Q: What is the target, and where is the site?

A: It is a large polyvalent protein associated domain-containing protein from an unclassified Halobacteriovorax, possibly just one domain of it. The site is mostly helical and rich in lysine, with a little strand.

Q: Here is the target: MKKSFTFASHNKAPERNIDSIKFEVKKYITRERKKKLPEGTDYWDFDCKIGADESVSEKIDLKEIGKNIDNLFTEGHSGFYLEILAKAAYKSNVKETTKKK

And the starting nanobody, numbered sequentially: QVQLVESGGGSVQAGGSLRLSCAASGSTYRIDNMGWFRQAPGKEREGVAALDTIFGTTYYADSVKGRFTVSLDNAKNTVYLQMNSLKPEDTALYYCAAFVDTIGSPLPPSEVDYWGQGTQVTVSA

Here is the predicted structure of the unmutated complex.
Amino acid sequence: MKKSFTFASHNKAPERNIDSIKFEVKKYITRERKKKLPEGTDYWDFDCKIGADESVSEKIDLKEIGKNIDNLFTEGHSGFYLEILAKAAYKSNVKETTKKK
Amino acid sequence: QVQLVESGGGSVQAGGSLRLSCAASGSTYRIDNMGWFRQAPGKEREGVAALDTIFGTTYYADSVKGRFTVSLDNAKNTVYLQMNSLKPEDTALYYCAAFVDTIGSPLPPSEVDYWGQGTQVTVSA
């Protein structure tokens, strides 16, 4: 998913529209998780980005999407950009992240 | 299909604490909310607490806010209910519940897709 959302709606309060947006995002994630995994992979992971628009979007964890949507609304933005890309992942092949400098 | 197994019920005196657990198994990828309902004798089943399994949003009935805490261990597909400052009116059969394709608050019992068997909580005066 790569999509821009608006908080304003002609016929709803912004809070109701936010609930509908969160539902759409959850439906997307559950559909992606249902898809057959490529051979040799263990689960579906997700690369997520959010921002006031695409050019200022930053990486976030999947579980932070709801909080980030709420924060963008309370900060006065008219909408936001959300990117969610599914990727097949391995539990036993956790890449070493460097801590040595 | 989803199966739900509750544990942790029992008897305590007023002011005491209990922690309920509910493990989900089967097609758990479909679940977007999990929560707890209760039914006292002669009353209808009511929503107590629930949690969005993707975004982590929590929901509570007004009667339990500040006393009960719902939490989730995603790795175990297990939802917990920490019940503190228990009152005799909290006496009920407590049911674990799972929701699929939830819109809005997951506190109405009519929206539940899967029920557990229930675990009894008894609070003595």

How do they meet?

A: The binder's CDR2 puts Asp52, Ile54 and Phe55 around the target's Lys26. Tyr29 in CDR1 lies against target Lys34, and Asp101 and Ile103 in CDR3 against target Phe23. All structures and binding outcomes here are computed predictions, not measurements.

Q: How would a binder carrying I103G fare against the starting design?

A: Likely worse. Ile103 rests on the target's Phe23, and glycine has no side chain to cover that ring. No reliable pose emerges.

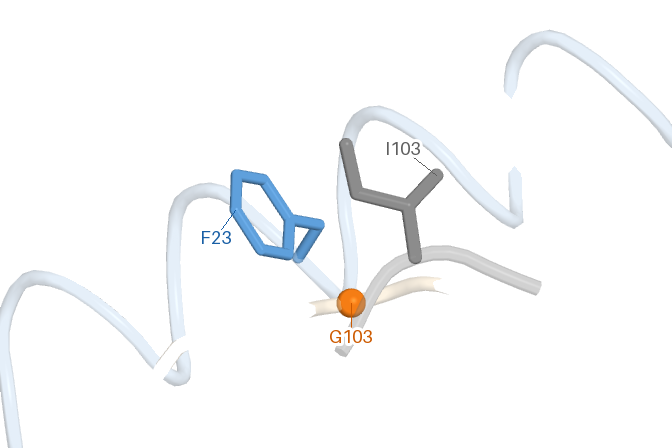
I103G beside target Phe23, with the old side chain gray, the new orange and the target blue. The close-ups each come from a single predicted structure, whose polar contacts are dashed; the discussion ignores those that don't recur across predictions.

Q: Would the I54Y variant be a stronger or weaker candidate?

A: Weaker, by prediction. Ile54 lies against the target's Lys26, whereas with tyrosine the placement is uncertain. The ring may be too bulky.

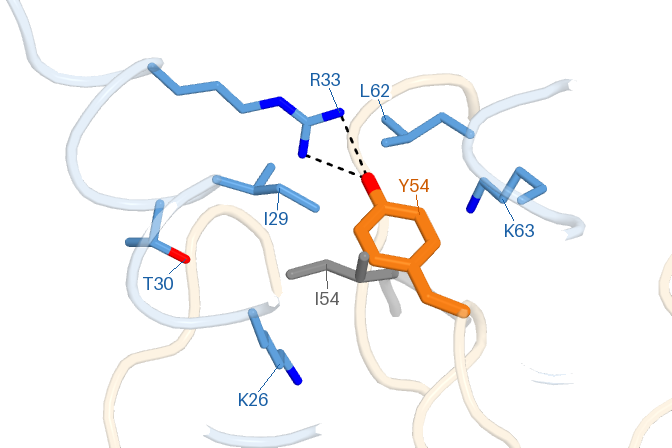
I54Y with target Lys26, Ile29, Thr30 and Arg33.

Q: What would you anticipate from I54K?

A: A predicted decline, without a dependable pose. Lysine puts positive charge where isoleucine meets the target's positive Lys26, which plausibly repels it.

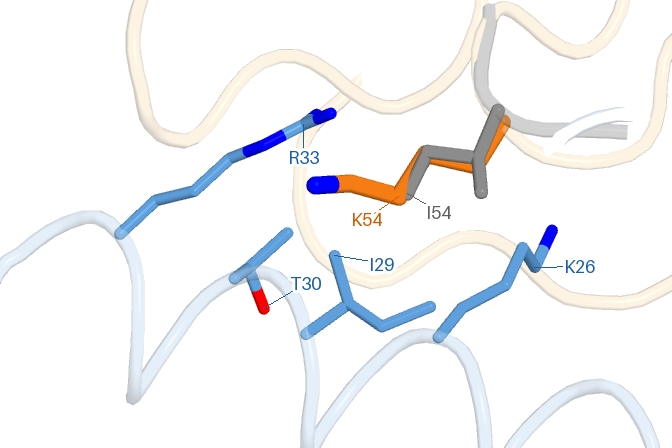
I54K near target Lys26, Ile29, Thr30 and Arg33.

Q: I54G: keep or toss?

A: Toss; modelled binding worsens and the pose is unsettled. Glycine removes the side chain touching target Lys26. With aromatic, charged and tiny replacements all losing, this spot seems to suit a medium-sized hydrophobic residue.

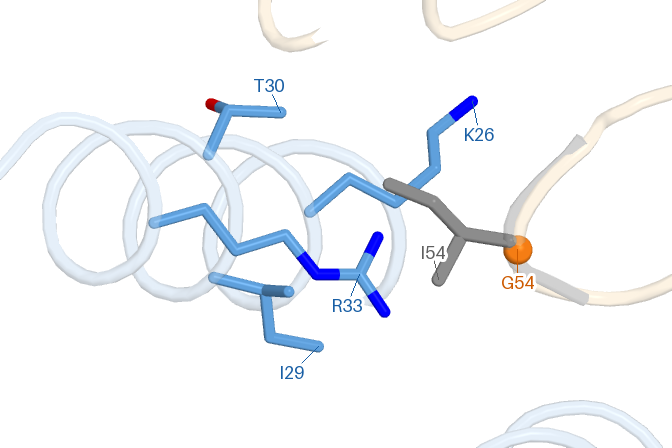
I54G amid target Lys26, Ile29, Thr30 and Arg33.

Q: Does T102L push affinity up or down?

A: Neither, the prediction suggests, so the starting design remains the current lead. Thr102 grazes the target's Phe23 and Lys26, and leucine grazes only Lys26. Binder Asp32 and Asp101 pick up contacts with Lys26 and Lys34 respectively, to no clear benefit.

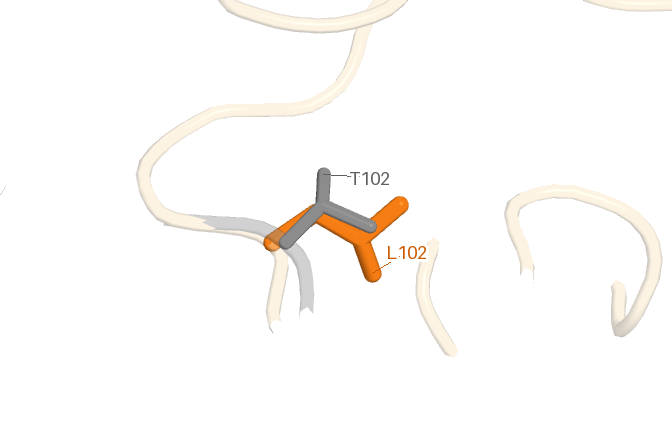
T102L, with no target residue close enough to show.

Q: Should I prioritize D32T?

A: Yes; predicted binding rises, making this the current lead. Asp32 only brushes the target's Lys26, while threonine lies against it and hydrogen-bonds to it through the backbone. The pose shifts: binder Asn33 also bonds to Lys26, and Asp101 meets target Thr30 and Lys34. The gain may come from this reseating.

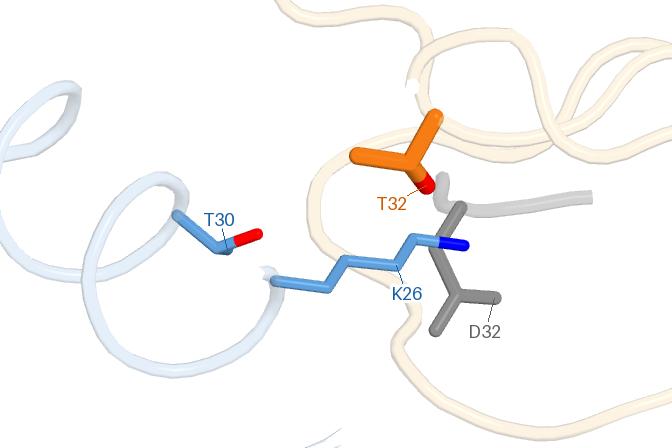
D32T with target Lys26 and Thr30.

Q: How would T102Q compare with the current lead?

A: Likely better, and it is carried forward. In this pose, both threonine and glutamine hydrogen-bond to the target's Lys26 through their backbone, and binder Ile103 loses contact with target Thr30. The contacts don't explain the gain.

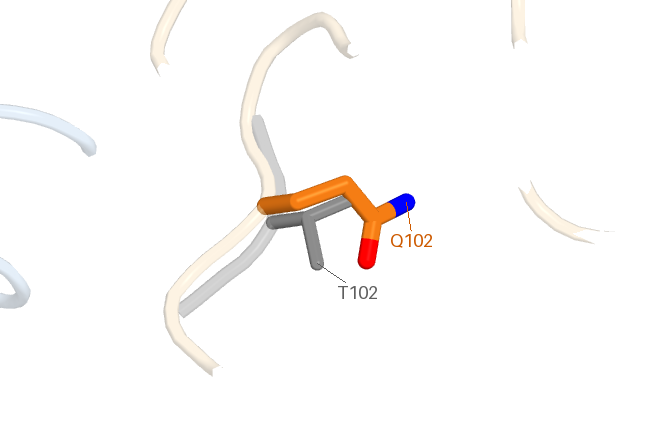
T102Q, with no target residue near enough to draw.

Q: Is the F55I variant stronger or weaker?

A: Weaker, as modelled. Phe55 spreads over the target's Lys22, Val25, Lys26, Ile65 and Gly66. Isoleucine keeps Lys22 and Ile65 and bonds backbone to backbone with Gly66. Binder Ile54 gains target Leu62 and Lys63, but Thr32 stops leaning on Lys26. Here the new contacts apparently don't repay the lost ones.

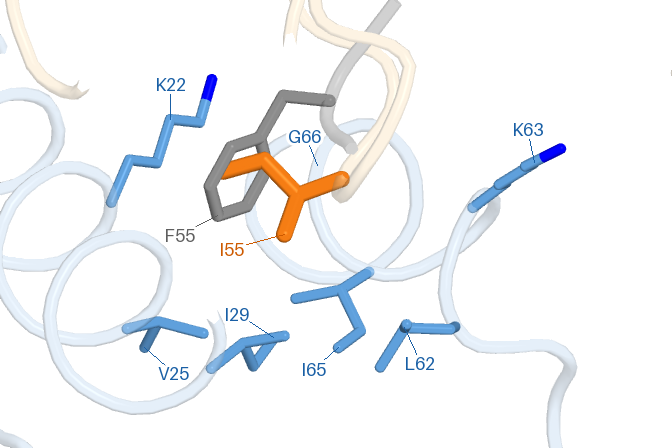
F55I among target Lys22, Val25, Ile65 and Gly66.

Q: What do you expect from R30K?

A: A large predicted decline, with no convincing pose. The binder's Arg30 only skims target Arg33 and Lys34, and lysine keeps its charge, so the contacts leave this drop unexplained.

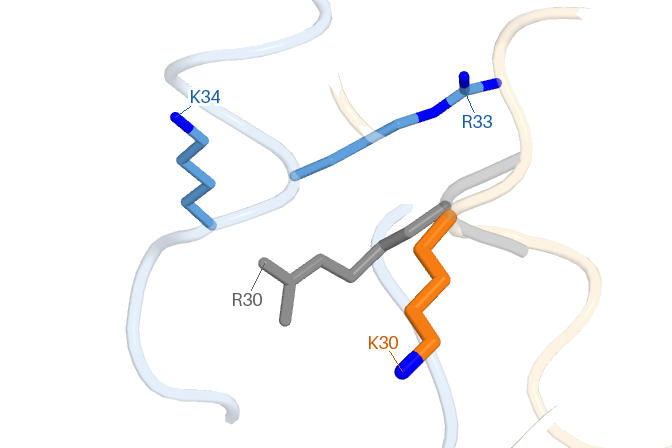
R30K near target Arg33 and Lys34.

Q: Keep or toss D101Q?

A: Toss; computed binding is far worse, and no trustworthy pose remains. Asp101 sits against the target's Thr30 and Lys34. Glutamine is longer and neutral, so it probably forfeits an attraction to that lysine.

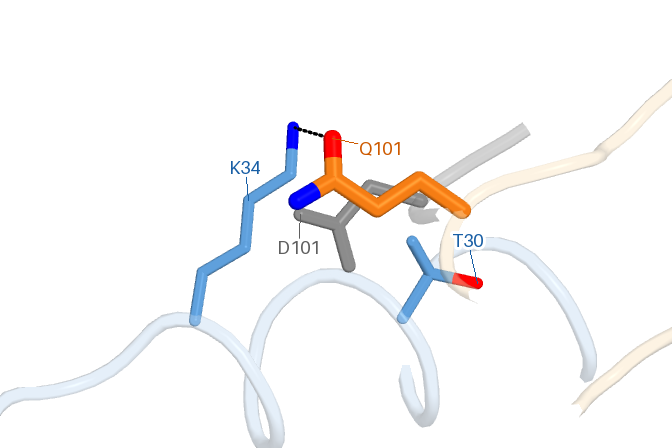
D101Q beside target Thr30 and Lys34.

Q: Do R30G, F55I and S105N together move affinity up or down?

A: Up, in the prediction, and all three enter the current lead. Gly30 gives up arginine's faint contacts, Ile55 again meets the target's Lys22, Ile65 and Gly66, and position 105 has no stable contact before or after. Binder Tyr29 trades target Lys91 for Arg33, Thr32 swaps packing on Lys26 for a backbone hydrogen bond, and Asp101 leaves target Thr30. Removing positive charge near a positive surface might help, but no single mutation can take credit, and F55I alone loses ground.

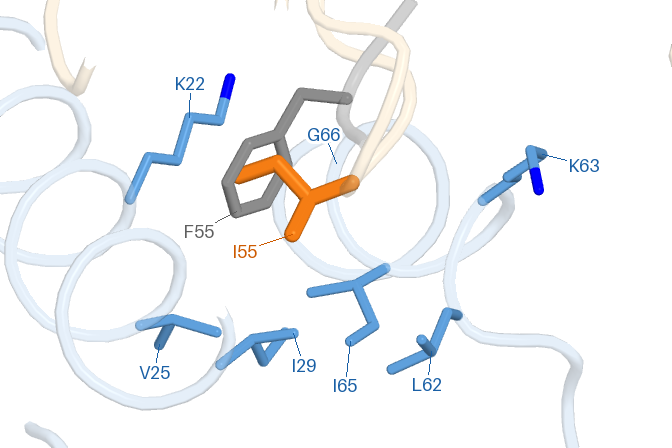
F55I in the triple variant, with target Lys22, Val25, Ile65 and Gly66.

Q: Does I55K deserve priority?

A: No; predicted binding falls sharply and the pose becomes unreliable. Ile55 nestles against the target's Lys22 and Ile65. Lysine presumably suits neither the positive neighbor nor the hydrophobic one.

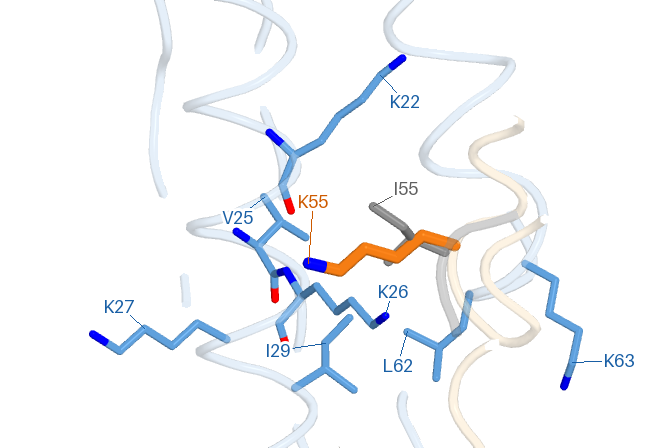
I55K near target Lys22, Val25 and Lys26.

Q: How would a binder with T32D, I55K and D113A fare?

A: Likely far worse than the current lead, with no credible pose. Thr32 supplies a backbone bond to target Lys26, Ile55 covers target Lys22 and Ile65, and Asp113 has no lasting contact. I55K alone is very damaging, so the other mutations can't be judged here.

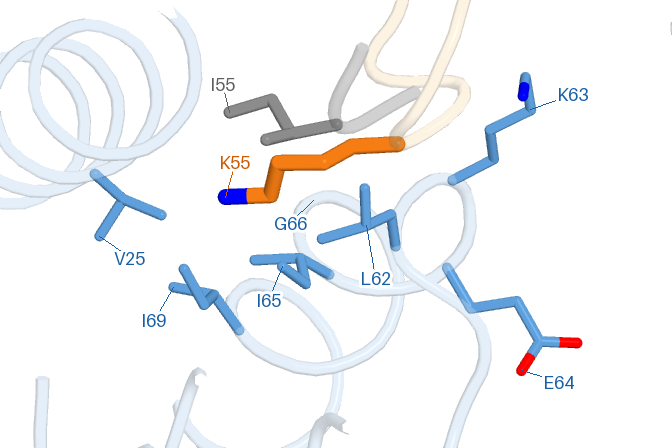
I55K in this triple variant, near target Val25, Leu62, Ile65 and Gly66.

Q: Would D52N make a stronger or weaker candidate?

A: Much weaker, by prediction, and its placement is uncertain. Asp52 forms a salt bridge with the target's Lys26. Asparagine has nearly the same shape without the charge, suggesting the charge is what counts.

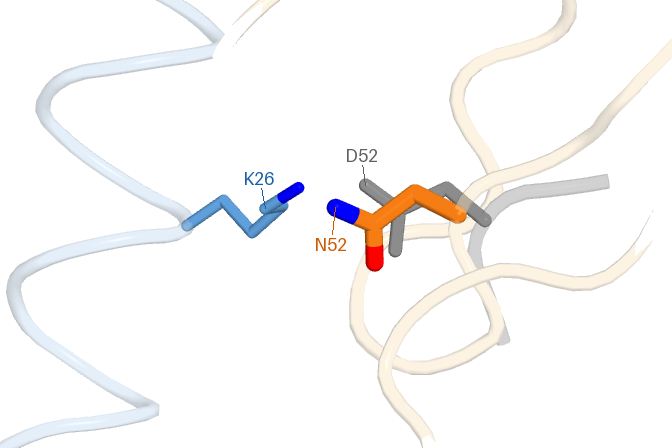
D52N beside target Lys26.

Q: What outcome would you anticipate for G56Q?

A: A steep decline in modelled binding, without a settled pose. Gly56 just brushes the target's Lys63. A side chain may crowd that spot, or the loop may need a backbone shape that glycine allows.

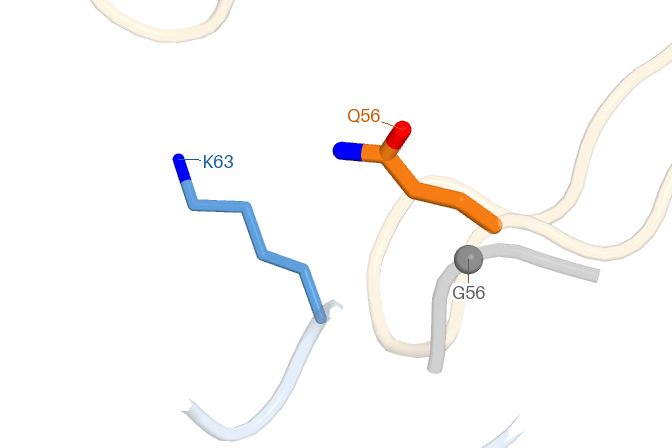
G56Q next to target Lys63.

Q: Y29W: keep or toss?

A: Toss; predicted binding worsens. Tyr29 lies against the target's Arg33 and Tyr43 and hydrogen-bonds with Arg33. Tryptophan, larger and lacking the hydroxyl, only grazes Arg33. A new contact between binder Ile103 and target Lys26 apparently doesn't compensate.

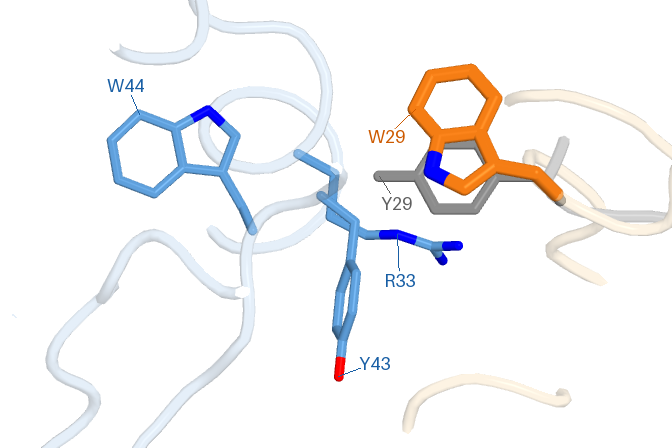
Y29W with target Arg33, Tyr43 and Trp44.

Q: Does D52S send affinity up or down?

A: Far down, as computed. Serine hardly reaches the target's Lys26, so the salt bridge goes, along with backbone bonds from binder Tyr29 to target Arg33 and from Thr32 to Lys26. As with asparagine, the missing charge is the likely cause.

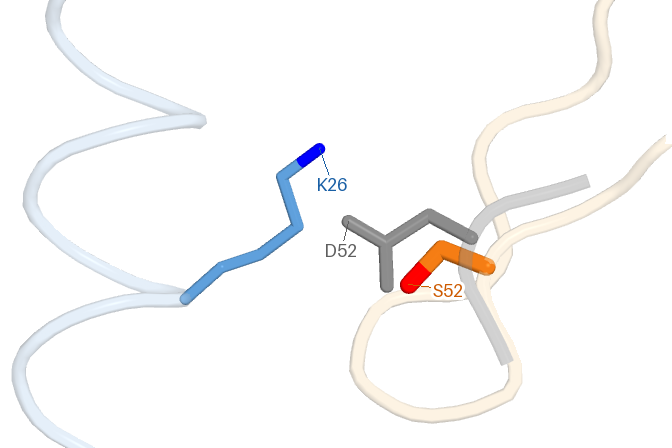
D52S beside target Lys26.

Q: Should I prioritize N33D?

A: Yes; expected binding rises, and it becomes the current lead. The binder's Asn33 hydrogen-bonds to target Lys26, and aspartate turns that into a salt bridge. A second negative charge on this lysine seems to outweigh losing Thr32's backbone bond to it.

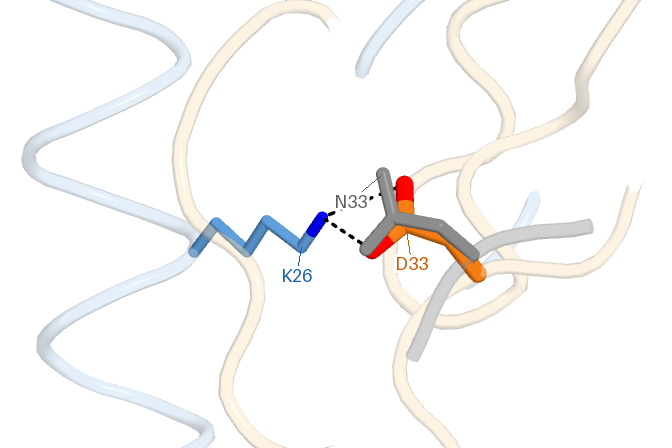
N33D beside target Lys26.

Q: How would D33E fare against the current lead?

A: Likely worse. Glutamate keeps the charge but loses the salt bridge to target Lys26. Binder Asp52 and Asp101 also lose their bridges to Lys26 and Lys34, and Tyr29 its backbone bond to target Arg33. New contacts from binder Ile55 and Asn74 don't make up for this. The extra methylene probably upsets a close fit.

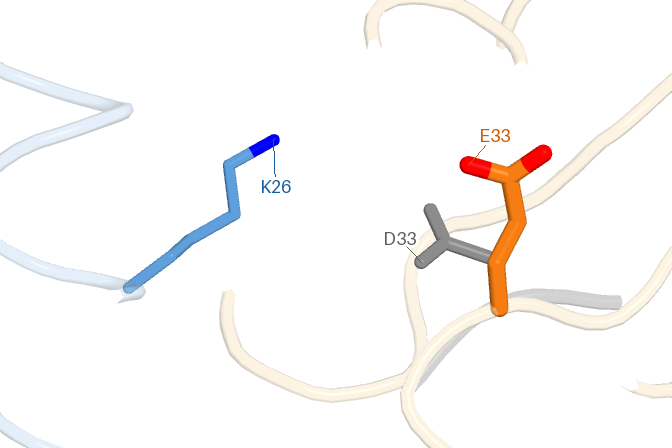
D33E beside target Lys26.

Q: Which design is best overall?

A: The one carrying R30G, D32T, N33D, F55I, T102Q and S105N. It is predicted to bind far better than the start, with moderate confidence in its interface.

Its sequence is: QVQLVESGGGSVQAGGSLRLSCAASGSTYGITDMGWFRQAPGKEREGVAALDTIIGTTYYADSVKGRFTVSLDNAKNTVYLQMNSLKPEDTALYYCAAFVDQIGNPLPPSEVDYWGQGTQVTVSA

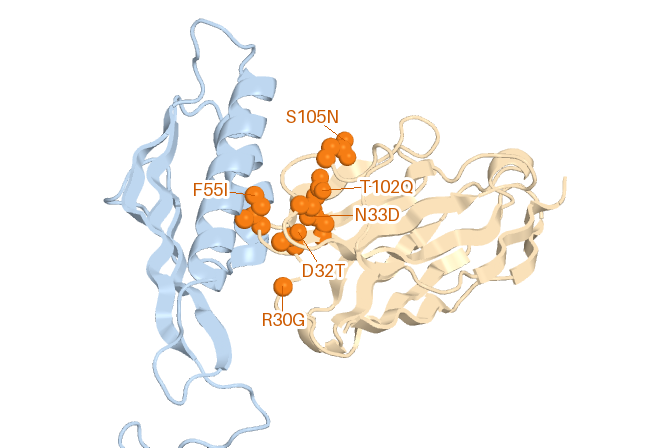
The final complex, target pale blue and binder pale orange, with side chains that differ from the start as orange spheres.

Q: What does this target want from a binder?

A: The predictions favor short acidic side chains facing its lysines: Asp33 and Asp52 on target Lys26, and Asp101 on target Lys34. Around these they favor hydrophobic cover, with Ile54 on the target's Lys26, Ile29 and Arg33, Ile55 on its Lys22 and Ile65, and Ile103 on its Phe23, Lys26 and Lys27. Isoleucine at 55 wins only alongside R30G and S105N. Binder Tyr29 suits the edge, hydrogen-bonding to the backbone of target Arg33 and Trp44, while Thr32 and Gln102 help in less direct ways.

They disfavor lysine at binder positions 30, 54 and 55, neutral replacements for Asp52 or Asp101, and glycine at 54 or 103. Extra bulk or length at 29, 33, 54 and 56 is also best avoided.